Mutations in a minibinder against a Trichomonas vaginalis protein

The target was a nucleoplasmin-like domain-containing protein from Trichomonas vaginalis.

Target sequence: METITIPYGKKVKVTVPSDSETTLTINGAAISVEKEIPTSGRVVIYLSSIQNGKAGPEIAIAPLTIGKAETCKLDYIFEPTNQFILSTKGDKIDVVVHTYLMNFEKPEIEILE

Starting binder sequence: GKTYLLSVTAINPDDQEYSVTVEVEVDDDDDDDEDLFTLELKSADGEIIEVPVWIDDEGDAFVHLENLSAGNFFVEVKLVPLN

In silico complex, binder last:
Amino acid sequence: METITIPYGKKVKVTVPSDSETTLTINGAAISVEKEIPTSGRVVIYLSSIQNGKAGPEIAIAPLTIGKAETCKLDYIFEPTNQFILSTKGDKIDVVVHTYLMNFEKPEIEILE
Amino acid sequence: GKTYLLSVTAINPDDQEYSVTVEVEVDDDDDDDEDLFTLELKSADGEIIEVPVWIDDEGDAFVHLENLSAGNFFVEVKLVPLN
């Protein structure tokens, strides 16, 4: 399992390796604990698929709320070569997204602006 | 409760577009429940895919794409209050 940190205010581009023999699955998300977290707050994780070099619309995939719902289960599937962008909207809260690839494979991760 | 126009479009650029627009009503009760809707997105030639959508108590719509390879579709969700 690999963990992708999405810092507040940033977009994270993920690329599934072209030589991957399996799909990448996003199987969960959580509020990040790497930094001190606020006592309250809500953040929503967004996903945009990239097709032929073009990012599509953002869709909401997970709301996370401190003290109420700090983790969630997800099930989004991506094929080899697929690219997508993860981002957040809401309070100033970092989040993590959990991914799975077989065979010790790791996605390429690029933090955008 | 609140009534929304909910539109979901899923486009595979190499295949075809699936879409639906429906009017939905969200219960105005006092618990934290979200409302779950299983939508039937239809293509021009009549193919149907099922897409669960839920609307939370903050008025945000969340699409569950377990019946799709999410990386192969542009997906757009629009939620417009009607009342």

All structures were predicted, and each mutation's effect was inferred from how a model rated the interface, not measured.

1. F62M sharply lowered computed binding relative to the starting design. In binder strand 5, F62 had rested against target V44, A60, I61, A62 and P63, whereas the mutant could not be placed reliably. This nonpolar patch probably suited a broad, rigid ring better than a flexible chain.

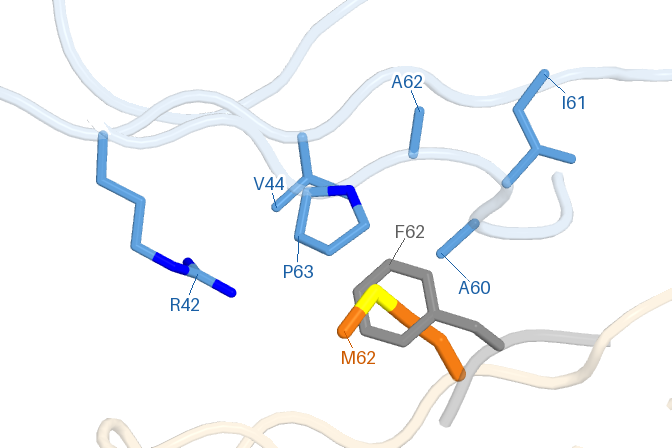
F62M beside target V44 and A60 to P63, with the old side chain gray, the new one orange and target residues blue. Only one of the repeated predictions is pictured each time, with dashes for its possible hydrogen bonds; the text counts only contacts that most of the models share.

2. H64R was predicted to bind more tightly than the starting sequence and became the working design. Both histidine and arginine at this strand 5 position only grazed target Y76, and binder P13 ceased to pack against target Q51. The contacts did not explain the gain.

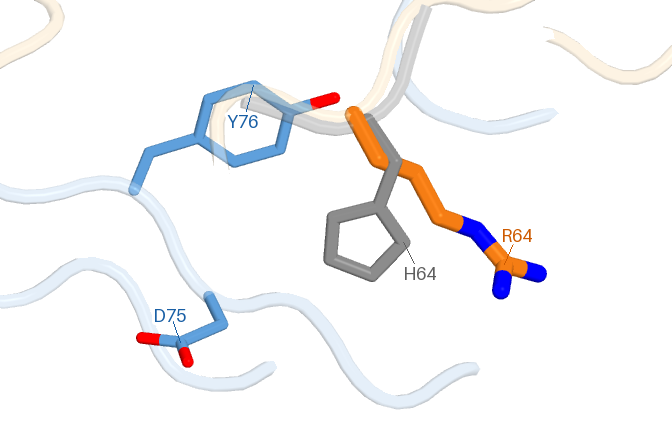
H64R near target D75 and Y76.

3. P13T/N72R/F74Y scored far below the working design, with no dependable binding mode. Binder P13 had brushed target Q51, N72 had hydrogen-bonded to target E79 and N82, and F74 had lain against target Q51, A55, G56 and P57. Larger side chains at 72 and 74 may have fitted poorly, but no single mutation could be blamed.

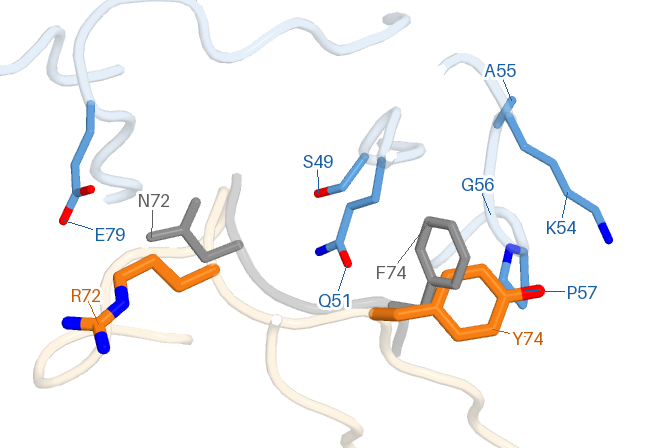
F74Y and N72R with target Q51, K54 to P57 and E79.

4. F73M/E76K was expected to be a weaker binder. Both strand 6 positions kept their contacts, a backbone hydrogen bond from 73 to target S49 and packing of 76 against target P57. Elsewhere, binder S69 lost its hydrogen bond to target E79, which may have contributed.

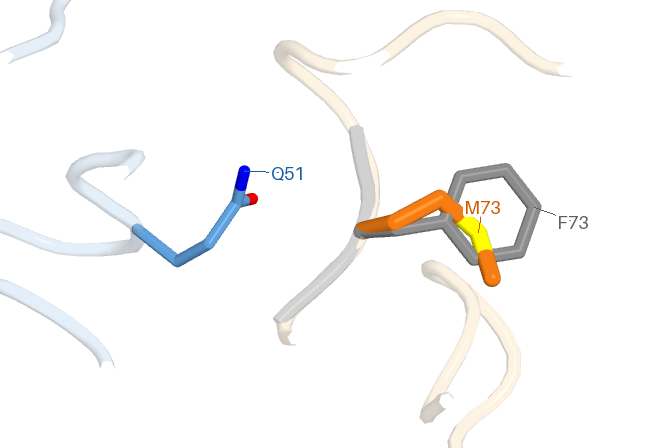
F73M near target Q51.

5. With L65P, computed binding fell steeply. The loop leucine had leaned on target Y76, and the mutant's position on the target was uncertain. Proline offers less nonpolar surface and restricts the backbone, either of which could have unsettled the loop.

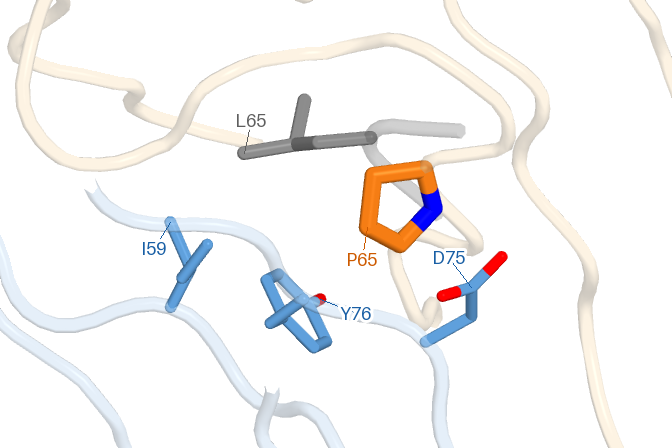
L65P with target I59, D75 and Y76.

6. A70E/E76I was predicted to bind much more weakly and gave no reliable complex. Binder A70 had nestled against target Y76 and F78 while pairing its backbone with target I77, and binder E76 had touched target P57. A long, charged side chain plausibly did not fit the alanine's site, although that mutation was not tested alone.

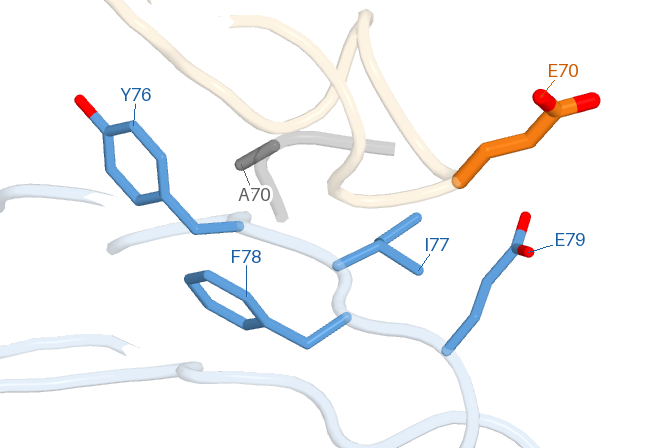
A70E, overlaid on the earlier design's pose, beside target Y76 to E79.

7. E58W/L65F/G71D scored far below the working design, and its placement was unresolved. The original loop residues had met target R42, Y76 and Q51, respectively, the glycine through a backbone hydrogen bond. All three replacements added bulk, and losing glycine may also have strained the backbone, but these effects could not be separated.

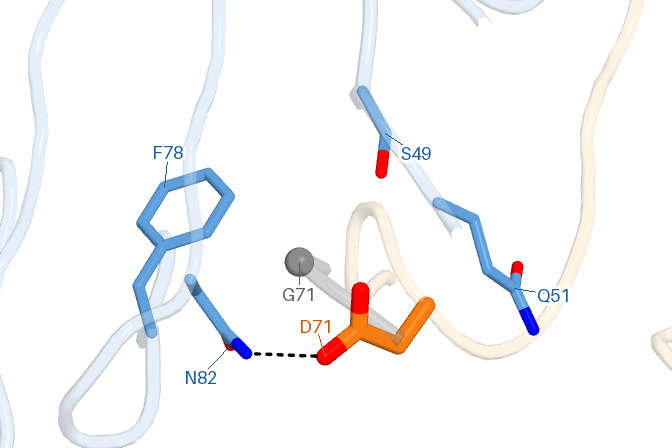
G71D among target S49, Q51, F78 and N82.

8. F62M, now in the design carrying H64R, again sent computed binding far down. This time a complex was resolved, in which methionine reached target A60, I61 and P63 but missed V44 and A62. Binder P13 regained its packing against target Q51, apparently too little to offset poorer coverage of the nonpolar patch.

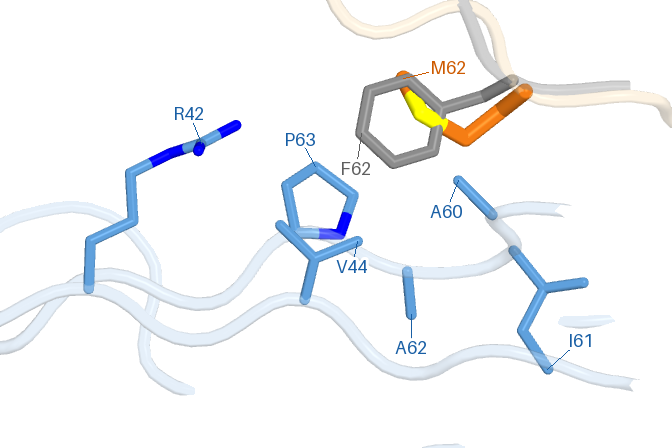
F62M with target R42, V44 and A60 to P63.

9. V75F was predicted to bind more weakly. Valine and phenylalanine both rested on target I59 from strand 6, so the larger ring found no additional partner. The site seemed to prefer a compact side chain, though the contacts alone did not show why.

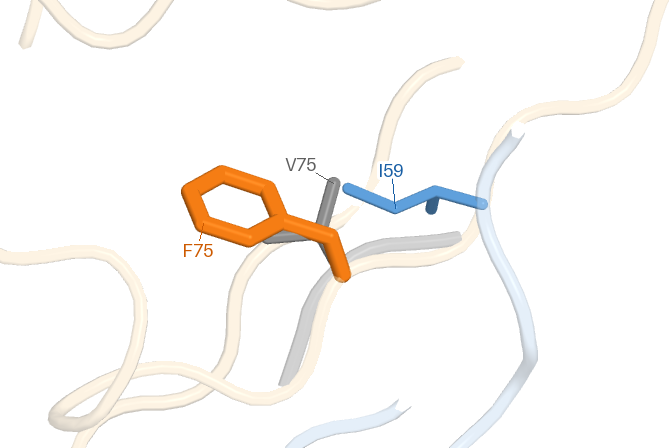
V75F beside target I59.

10. F62D was expected to be a much weaker binder and could not be positioned with confidence. Aspartate replaced the ring that had covered target V44 and A60 to P63. A short carboxylate would probably cover little of that surface and be costly to remove from water.

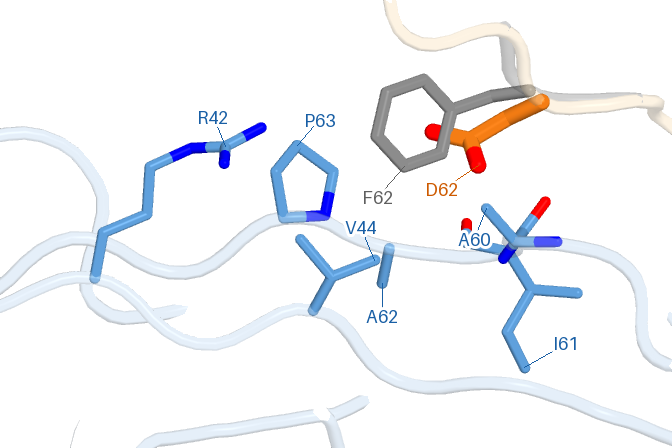
F62D, overlaid on the earlier design's pose, with target V44 and A60 to P63.

11. S69N left computed binding essentially unchanged and was not kept. Like serine, asparagine at this loop position lay against target E79 and hydrogen-bonded to it, suggesting that either neutral polar group could serve.

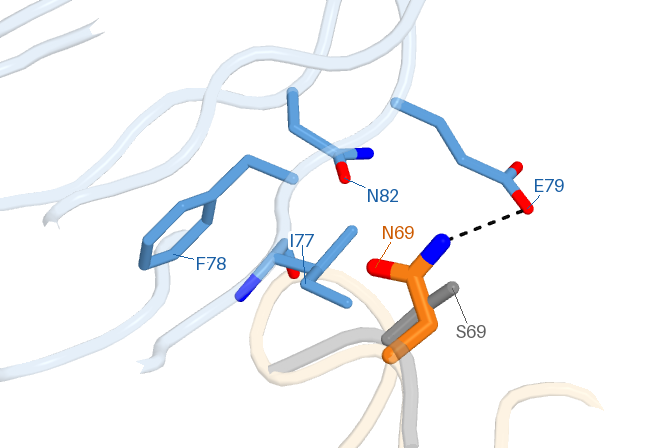
S69N near target I77, F78, E79 and N82.

12. For E58I/F73K, computed binding dropped markedly, and no trustworthy arrangement emerged. Binder E58 had lain against target R42, and the F73 backbone had bonded to target S49. Removing an acid near arginine, or an aromatic group that may have supported strand 6, could each have been responsible.

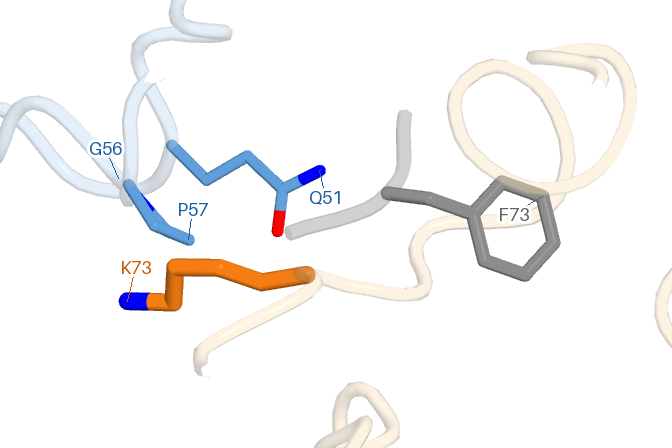
F73K with target Q51, G56 and P57.

13. L68P scored far below the working design and left the binding mode uncertain. The leucine had made no consistent target contact, so the effect was presumably indirect. Proline may have distorted the loop that presented binder S69 to N72 to the target.

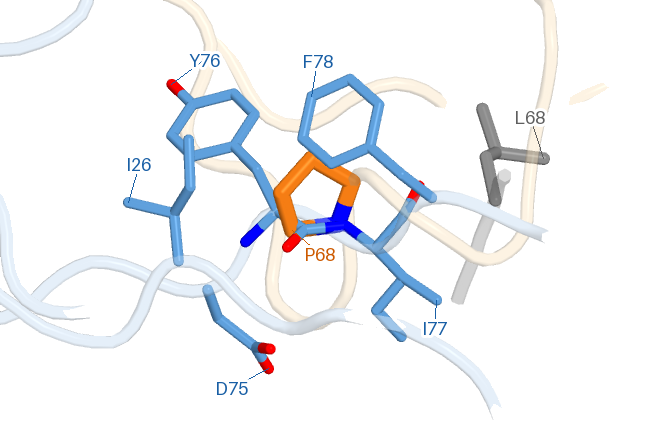
L68P, overlaid on the earlier design's pose, near target I26 and D75 to F78.

14. S69D was predicted to bind far more weakly. The hydrogen bond to target E79 gave way to two neighbouring negative charges, and binder N72 lost its bond to target N82. Since the similarly sized asparagine had been tolerated, repulsion was the likely cause.

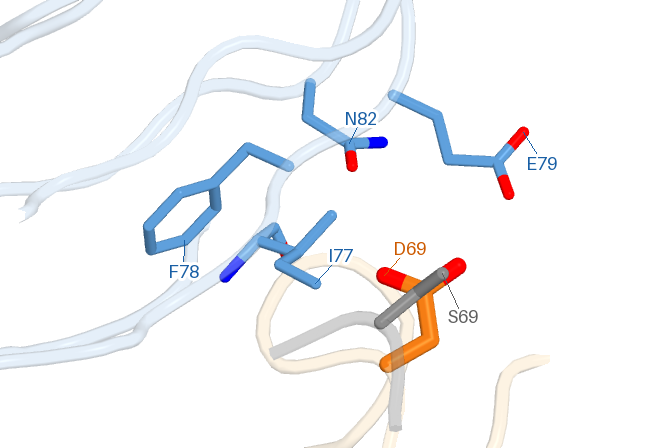
S69D near target I77, F78, E79 and N82.

15. With D15G, computed binding went up, and the mutant became the working design. Neither residue at this strand 2 position made steady contact with the target, leaving the gain unexplained by the interface.

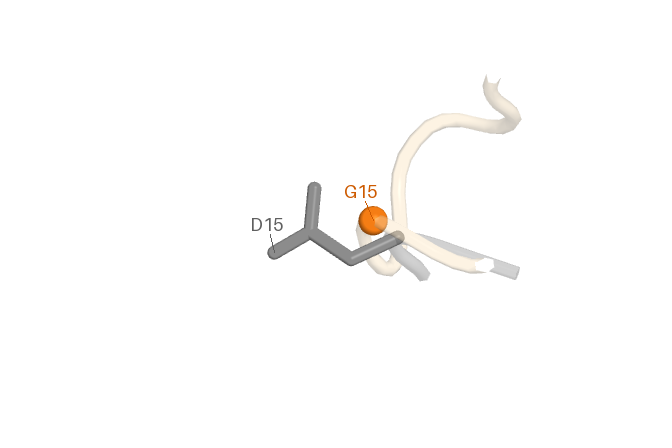
D15G, with no target residue close enough to be drawn.

16. E58R/F62L/F73Y was expected to be a far weaker binder and lacked a reliable placement. It put a positive charge where E58 had met target R42, removed the ring from the target's V44 and A60 to P63 patch, and enlarged the residue whose backbone had bonded to target S49. The other mutants at 62 made F62L a suspect, but its share was not isolated.

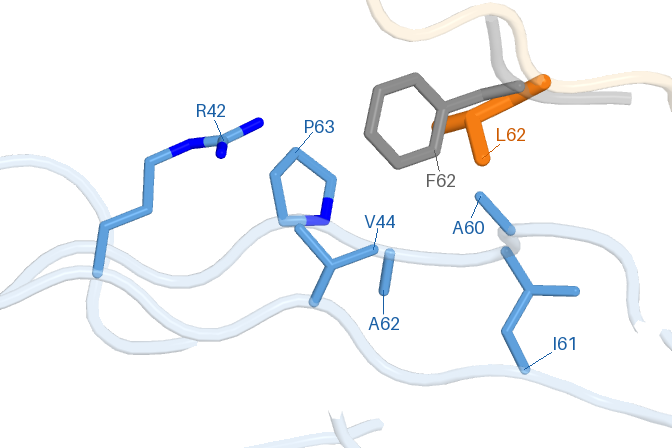
F62L, overlaid on the earlier design's pose, with target R42, V44 and A60 to P63.

17. S69K/F74Q scored above the working design and replaced it. K69 formed a salt bridge with target E79 in place of serine's hydrogen bond. Q74 lost the ring's contact with target P57 but kept Q51 and G56, packed against S49, and hydrogen-bonded to the target backbone at S49 and K54. Binder V63 also gained contact with target I59. Either the charge pairing or the new hydrogen bonds could have driven the improvement.

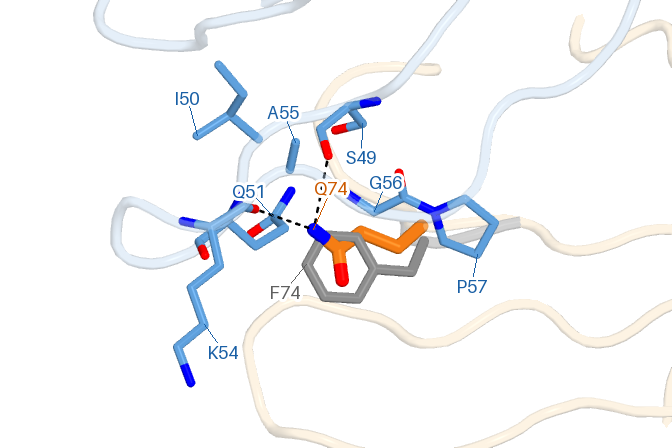
F74Q among target S49, Q51, K54, G56 and P57.

18. P13D/E58Y/D60E was predicted to bind more tightly and was carried forward. Binder residue 13 still only skimmed target Q51, and Y58 maintained the packing against target R42. In strand 5, residue 60 exchanged its salt bridge with target R42 for a hydrogen bond to target Y46 and packing against Y46 and A60, perhaps through glutamate's longer reach. The binder's G71 backbone also gained a bond to target S49. No one mutation could be credited.

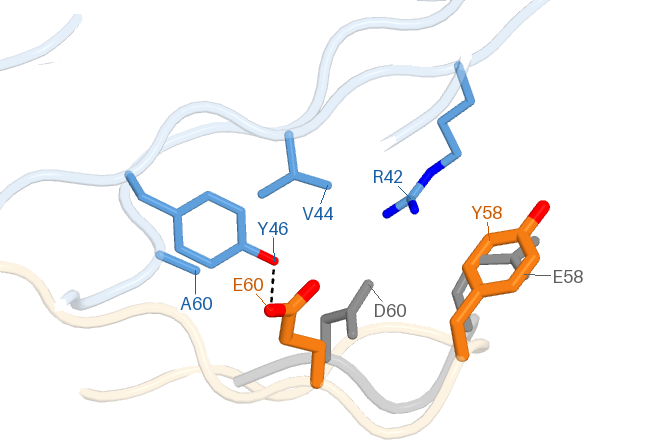
D60E and E58Y with target R42, V44, Y46 and A60.

The best design overall carried P13D/D15G/E58Y/D60E/H64R/S69K/F74Q. It was predicted to bind far more tightly than the starting design, through a confidently modelled interface.

Final binder sequence: GKTYLLSVTAINDDGQEYSVTVEVEVDDDDDDDEDLFTLELKSADGEIIEVPVWIDDYGEAFVRLENLKAGNFQVEVKLVPLN

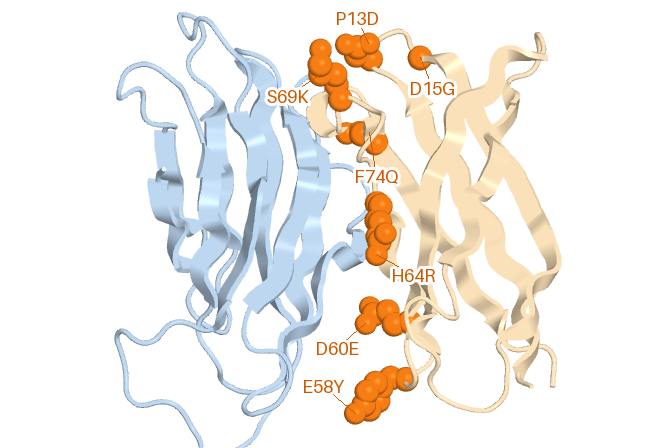
The final complex, with the target pale blue, the binder pale orange and the mutated side chains as orange spheres.

Taken together, the predictions favored an interface carried by binder strands 5 and 6 and the loop between them. The clearest preference was for phenylalanine at 62, over target V44 and A60 to P63, where methionine and aspartate both fared much worse. Leucine at 65 suited target Y76, and valine at 75 suited target I59 better than phenylalanine did. Small A70 and G71, whose backbones paired with target I77, appeared worth preserving, though they were changed only in combinations.

Around these contacts, the predictions favored polar side chains matched to their neighbours, notably a neutral polar or positive residue at 69 facing target E79. The best design also had D56 and Y58 against target R42, E60 reaching target Y46, and Q74 bonding to the target backbone, none of them tested alone. Binder R64 and G15 each helped without an evident contact to explain it. The changes to avoid were loss of the ring at 62, negative charge at 69, extra bulk at 75, and proline at 65 or 68.